# Minibinder mutants against a Bacillota UPF0102 protein

The target was the UPF0102 protein SAMN05216340_11712 from Bacillota.

Target sequence: MKNMGLWGENKAVEFLKAKNYTILARNYHSRFGEIDIIARKQNTIIFVEVKTRKNTAFGFPAEFVDYQKQQKIMKTAQLYINDNFNAEFDYRFDIIEVFHYDDNKVKFNHLKGAFEL

Starting binder sequence: MKEKMKRLAKEVEKNIKEVRDAIEEIKRKGSNEELRRILFLKLFYLEMLHLVFVKVSKVLFDAGQASEEDYKIYKKAVREFNKVYKEAKEMLA

Predicted complex (target, then binder):
């Protein structure tokens, strides 16, 4: 849902800032798609996808892998690199899972480096 | 920049081989959704590597710091990328 997605993105931004990441952009749009968060730590630019989940401590149903969405994210990252290229930077793709529990607790799973360049 | 260009060239070469292997597996076993998925993801990763490799190489070349060997490495990597990219795109069409 859109409100849950925005909440999750806000939580992910707070998480990243607490870990000393600089937020360069949110909801970076291109004609192909959108990247949730673009962040930087030292000389690494990180493209972040945020996945918000209700607490399911066990047995995730196999999520449908949306290849079309993945393609759109990757093409958008390519455009960002083209428009903002700096040879001193490395690039990385991360996933942040934001878990919302019934007692309003929030937990994070930061999957660093799904791809590194 | 020379070290980064060489590192990227090795990664590009490795990933060209992975894409080529995925293409050959589809040729031998026939296409299915799992094999097509594997080829698609490997090709996309290779495409991102290639983009960064070309841009880093251009910085090195424009600075006048590339050796003759560096140009040979670059040209070979681009040539091999173009060959495998074309074949992979045709297979995924």
């Amino acid at each position: 849902m859109k409100n849950m997605g925005l909440w999750g993105e806000n939580k992910a931004v707070e998480f990243l800032k607490a870990k000393n990441y600089t937020i360069l952009a949110r909801n970076y749009h291109s004609r192909f798609g959108e990247i949730d968060i673009i962040a930087r730590k030292q000389n690494t630019i990180i493209f972040v996808e945020v996945k918000t989940r209700k607490n399911t401590a066990f047995g995730f149903p196999a999520e449908f892998v949306d290849y079309q969405k993945q393609q759109k994210i990757m093409k958008t990252a390519q455009l960002y690199i083209n428009d903002n290229f700096n040879a001193e930077f490395d690039y990385r793709f991360d996933i942040i899972e934001v878990f919302h529990y019934d007692d309003n607790k929030v937990k994070f799973n930061h999957l660093k480096g799904a791809f590194e360049l | 920049m020379k070290e980064k260009m060489k590192r990227l060239a090795k990664e590009v070469e490795k990933n060209i081989k992975e894409v080529r292997d995925a293409i050959e597996e589809i040729k031998r076993k026939g296409s299915n959704e799992e094999l097509r998925r594997i080829l698609f993801l490997k090709l996309f990763y290779l495409e991102m590597l290639h983009l960064v490799f070309v841009k880093v190489s251009k910085v090195l070349f424009d600075a006048g710091q590339a050796s003759e060997e560096d140009y040979k490495i670059y040209k070979k990597a681009v040539r091999e990328f173009n060959k495998v990219y074309k074949e992979a795109k045709e297979m995924l069409a």

All structures and binding effects described here were computed rather than measured, and would need confirming by experiment.

Mutant 1. With F44->L adopted, the target was predicted to be held far more tightly. On binder helix 2, F44 had rested against target Q71, M74 and K75, and leucine kept the first two. Binder L41 newly reached target Y67 and Q70, and binder V52 reached target I81, while binder F40 left target Y67. The smaller side chain may have let its neighbors settle against the target helix. This mutant became the working design.

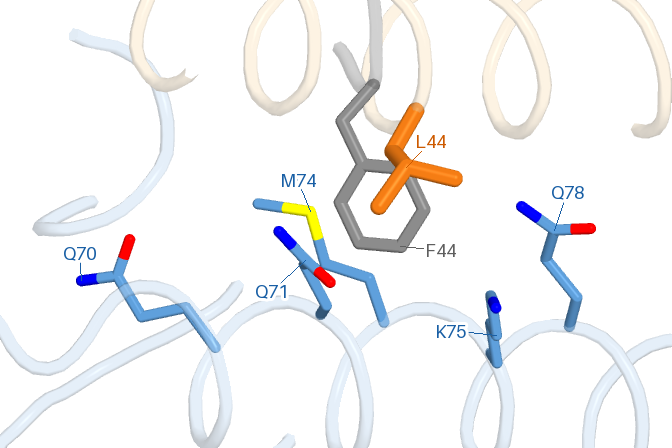
Binder F44->L, with the old side chain in gray, the new one in orange, and target Q70, Q71, M74, K75 and Q78 in blue. These views use one predicted model apiece and draw its polar contacts as dashes; the description keeps to bonds found in a majority of the models.

Mutant 2. As a result of M1->L, predicted affinity was neither appreciably gained nor lost. In the loop at the binder's N-terminus, methionine had lain against target A87, which leucine only grazed. That contact apparently contributed little, and the working design kept M1.

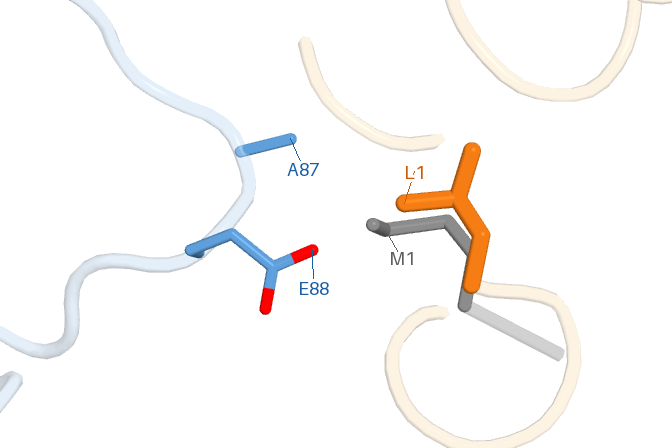
Binder M1->L beside target A87 and E88.

Mutant 3. Carrying K55->L, the binder was expected to attach far less firmly. On binder helix 2, lysine had touched target N82 and F85 and hydrogen-bonded to N82. Leucine, whose side chain cannot form such a bond, kept only F85. Binder L41 and L51 also lost contacts, although binder F40 regained target Y67. The site probably favored lysine's pairing of a long nonpolar stem with a polar tip, and K55 stayed.

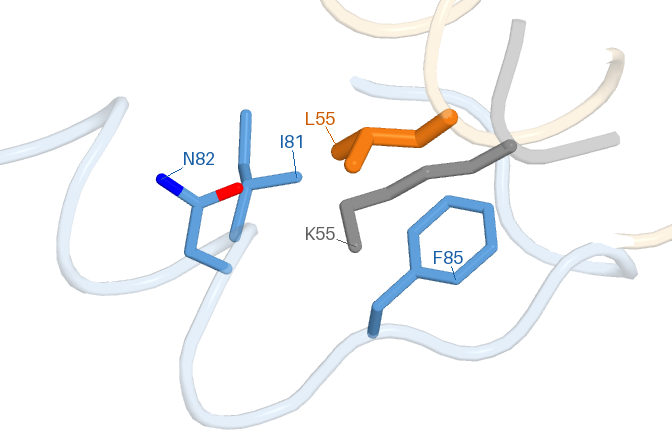
Binder K55->L with target I81, N82 and F85.

Mutant 4. Judged against the working design, V59->E diminished predicted binding. Both side chains, on binder helix 2, merely brushed target F85 and A87, so direct contacts did not explain the result. Elsewhere, binder M48, L51 and V56 lost contact with target I81, N82 and A87, respectively. A charge near this largely nonpolar patch may have disturbed the packing. V59 was retained.

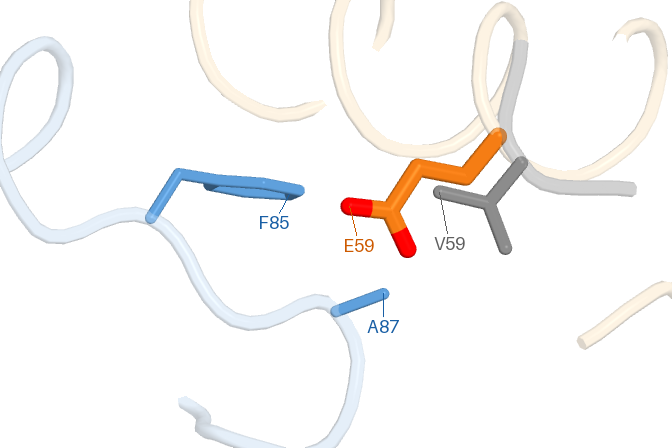
Binder V59->E near target F85 and A87.

Mutant 5. Introducing R37->N greatly raised predicted binding. Arginine and asparagine both lay against target Y67 from binder helix 2, and the only added contact was between binder F40 and target K75. A shorter, uncharged side chain perhaps let this end of the helix seat better, though the contacts hardly accounted for so large a gain. The mutation joined F44->L in the working design.

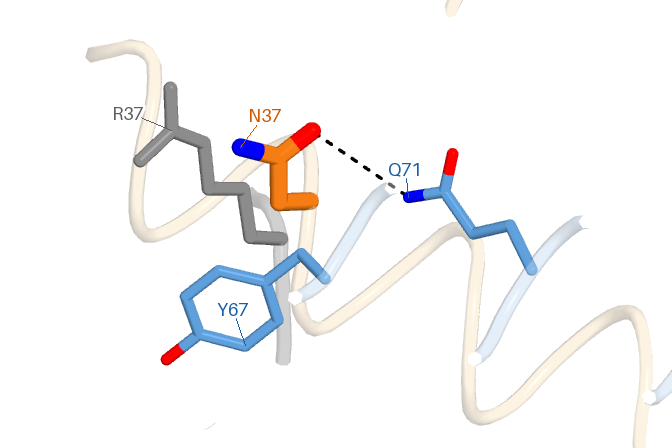
Binder R37->N with target Y67 and Q71.

Mutant 6. With L44->D in place, the target was predicted to be held far more weakly. In the working design, binder L44 touched target Q71, M74 and K75. Aspartate traded that packing for a hydrogen bond to Q71, while the backbone bond to target Q78 persisted. Nearby contacts rearranged, with binder Y45 moving from target F93 to F115 and L117. Placing a charge beside the nonpolar target M74 probably cost more than the new bond returned. L44 stayed.

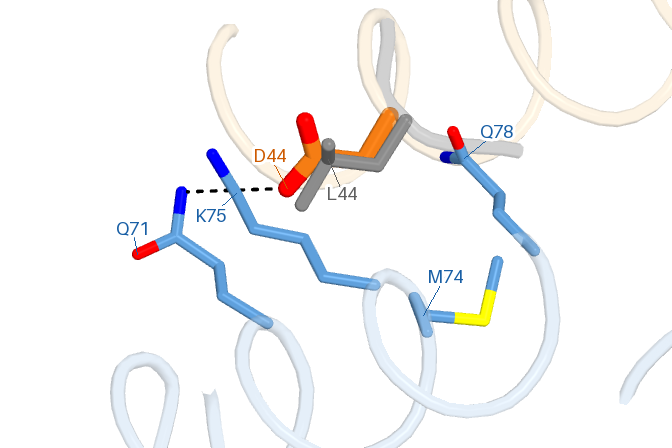
Binder L44->D with target Q71, M74, K75 and Q78.

Mutant 7. As a result of K42->Y, affinity was lost in the prediction. On binder helix 2, lysine had leaned on L117, the target's last residue, whereas tyrosine found no stable contact. A flexible, positive side chain may have suited the target's C-terminus better than a rigid ring. The mutation was dropped.

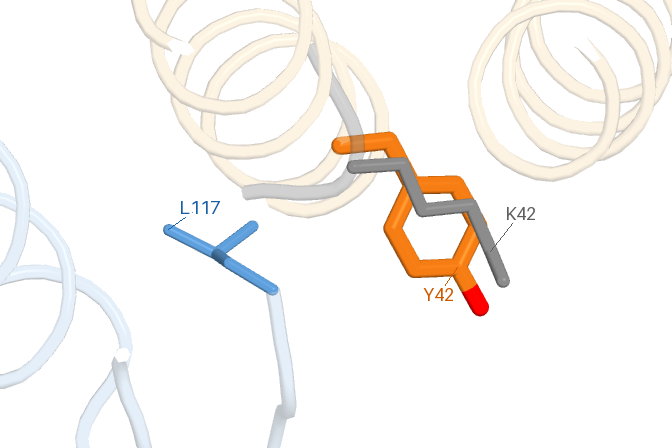
Binder K42->Y near target L117.

Mutant 8. Carrying K4->V, the binder was expected to attach much less firmly. From binder helix 1, K4 had formed a salt bridge with target D90 and hydrogen bonds to the backbone of target A87 and F89. The mutant could not be placed reliably on the target, so its contacts were unknown. Valine's short, nonpolar side chain can supply none of those bonds, which likely explained the decline. K4 was kept.

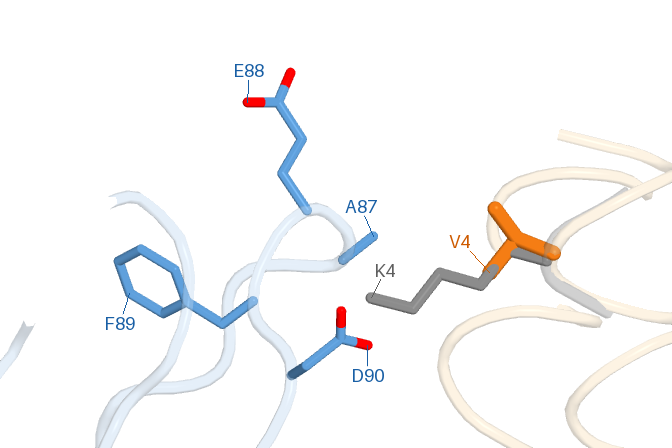
Binder K4->V, laid onto the earlier design's pose, with target A87, E88, F89 and D90.

Mutant 9. Compared with the working design, E34->L conferred weaker computed binding. Both residues sat against target Y67 from binder helix 2, and binder Y45 even gained a contact with target L117. The contacts left the loss unexplained, and E34 remained.

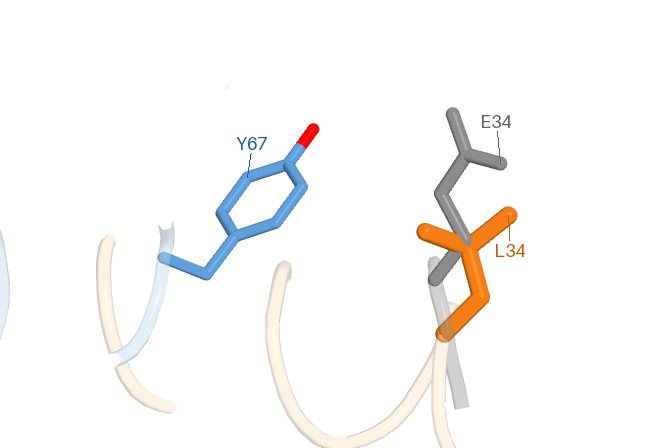
Binder E34->L beside target Y67.

Mutant 10. Introducing K55->F sharply lowered predicted binding. Phenylalanine still touched target N82 and F85 but lacked lysine's hydrogen bond to N82. The binder also shifted, and its Y45, V52 and V56 parted from target F93, I81 and A87, respectively. Together with K55->L, this suggested that nonpolar bulk could not replace lysine's polar tip. The working design was unchanged.

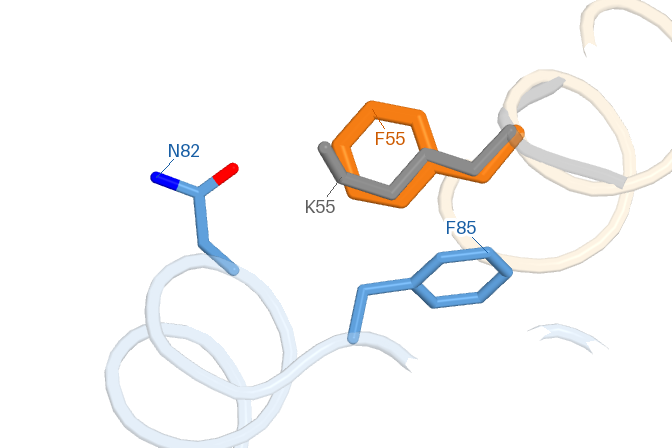
Binder K55->F with target N82 and F85.

Mutant 11. With V52->W in place, the target was predicted to be held more weakly. On binder helix 2, valine had fitted against target I81 and Y91. Tryptophan kept Y91 but exchanged I81 for target D90, and the contact with target A87 passed from binder V56 to V59. The large ring was probably a poor fit between the target's helix and strand. V52 was retained.

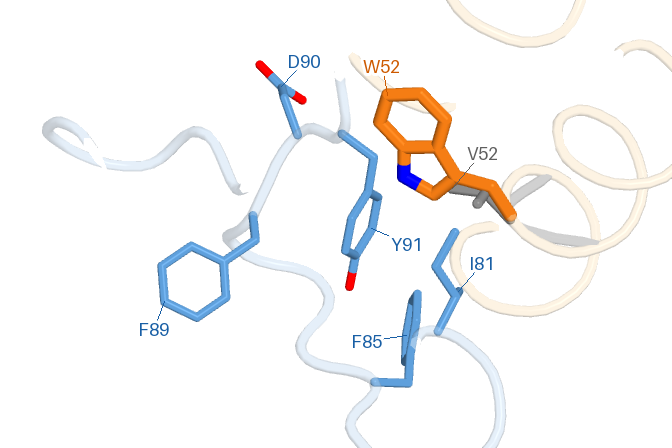
Binder V52->W among target I81, F85, F89, D90 and Y91.

Mutant 12. As a result of L44->Y, much predicted affinity was lost. Tyrosine preserved leucine's contacts with target Q71, M74, K75 and Q78 and added a hydrogen bond to K75, but binder F40 lost its own contact with that lysine. Since phenylalanine had also fared far worse than leucine, an aromatic ring seemed too bulky here. The mutation was not kept.

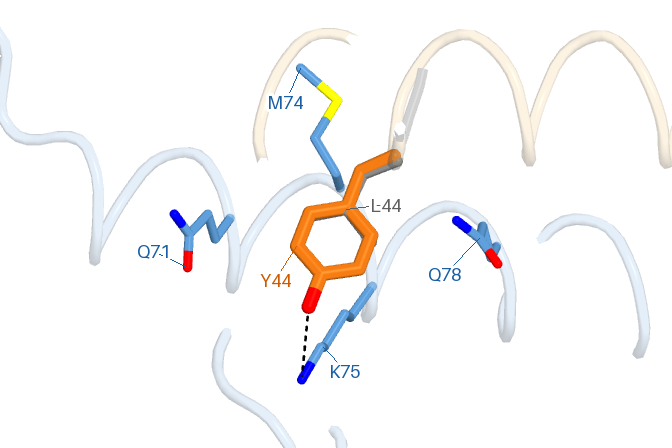
Binder L44->Y with target Q71, M74, K75 and Q78.

Mutant 13. Carrying N37->H, the binder was expected to attach less firmly. Histidine met target Y67 as asparagine had, but the contact between binder F40 and target K75 disappeared. It had also been absent with arginine, suggesting that the smallest of the three side chains best allowed the neighboring packing. N37 stayed.

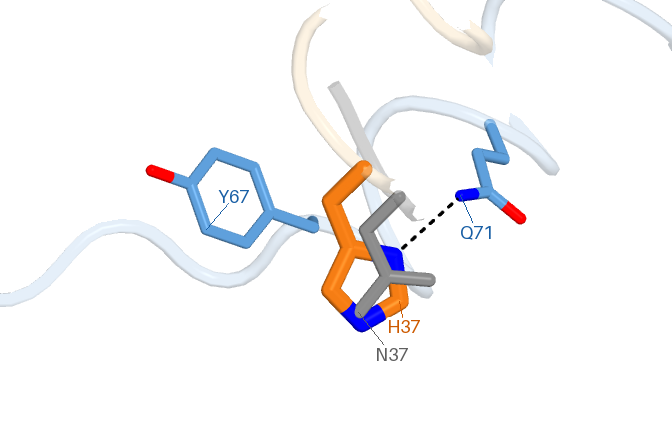
Binder N37->H with target Y67 and Q71.

Mutant 14. Judged against the working design, K4->I greatly diminished predicted binding. As with valine, no dependable bound arrangement emerged. Isoleucine was larger but equally unable to replace lysine's bonds to target D90 and the backbone of target A87 and F89, which again pointed to the charged amino group as an anchor. K4 was retained.

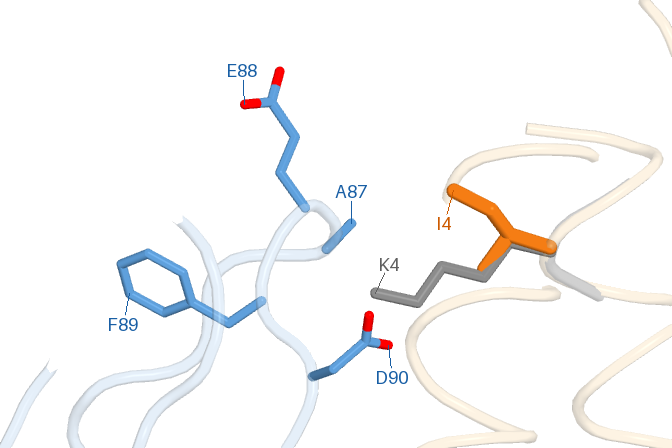
Binder K4->I, laid onto the earlier design's pose, with target A87, E88, F89 and D90.

Mutant 15. Introducing L41->Q lowered computed binding. On binder helix 2, leucine had nestled among target Y67, Q70, Q71, M74 and L117. Glutamine touched Y67 and hydrogen-bonded to Q70 but gave up the rest. Binder E34 gained a hydrogen bond to target Y67, while binder I38 and F40 lost contacts and binder Y45 changed partners. The new polar bonds apparently did not repay the lost packing, and L41 stayed.

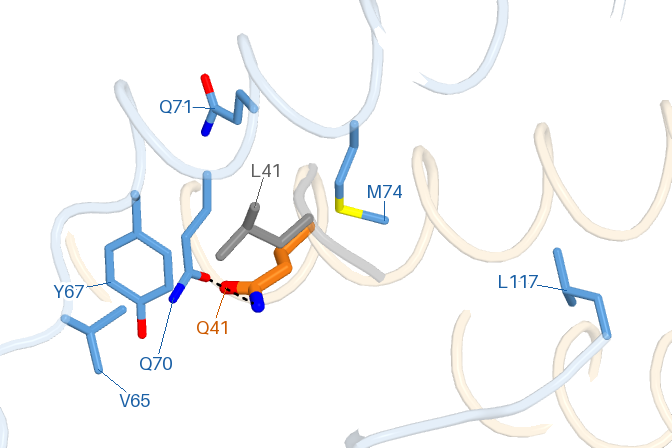
Binder L41->Q among target V65, Y67, Q70, Q71, M74 and L117.

Mutant 16. With E18->K in place, the target was predicted to be held more tightly. From binder helix 1, glutamate had scarcely reached target L117, whereas lysine settled against it. Reversing the charge may also have helped near the acidic target E116 and the target's C-terminus, although no salt bridge was seen there. The mutation was carried forward.

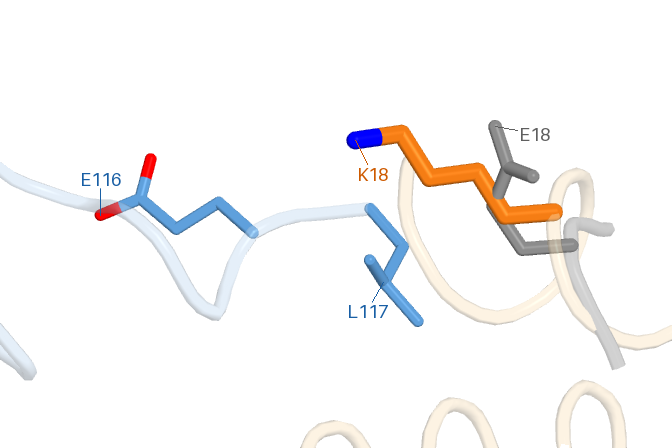
Binder E18->K beside target E116 and L117.

The best design combined E18->K, R37->N and F44->L. It was predicted to bind far better than the starting binder, and its interface was modelled with confidence.

Final binder sequence: MKEKMKRLAKEVEKNIKKVRDAIEEIKRKGSNEELRNILFLKLLYLEMLHLVFVKVSKVLFDAGQASEEDYKIYKKAVREFNKVYKEAKEMLA

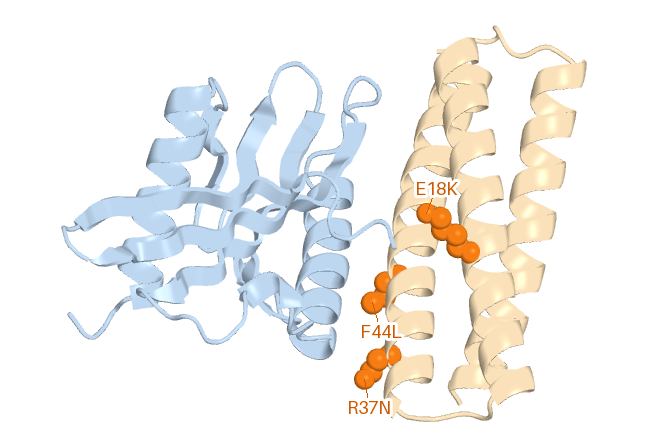
The whole final complex, with the target in pale blue, the binder in pale orange and the side chains that differ from the start as orange spheres.

Overall, the predictions favored a mostly nonpolar face on binder helix 2, laid along the target helix from Y67 to N82. Leucine was preferred at binder positions 41 and 44, beside target M74, and compact valine at 52, against target I81 and Y91. Binder F40, Y45, M48 and L51 also lined this face but were not varied. Near target Y67, the preferred binder residues were polar: a small, neutral asparagine at 37 and glutamate at 34.

Around that core, the predictions favored lysines. Binder K4 bonded to target D90 and the adjacent loop backbone, and binder K55 bonded to target N82 while resting on target F85. Binder K18 and K42 met the target's terminal L117, with smaller effects. The binder changes to avoid were nonpolar replacements at 4, 34 or 55, aromatic rings at 42, 44 or 52, larger side chains at 37, acidic ones at 44 or 59, and glutamine at 41. At positions 41 and 44, a well-fitting nonpolar side chain was predicted to be worth more than an added hydrogen bond.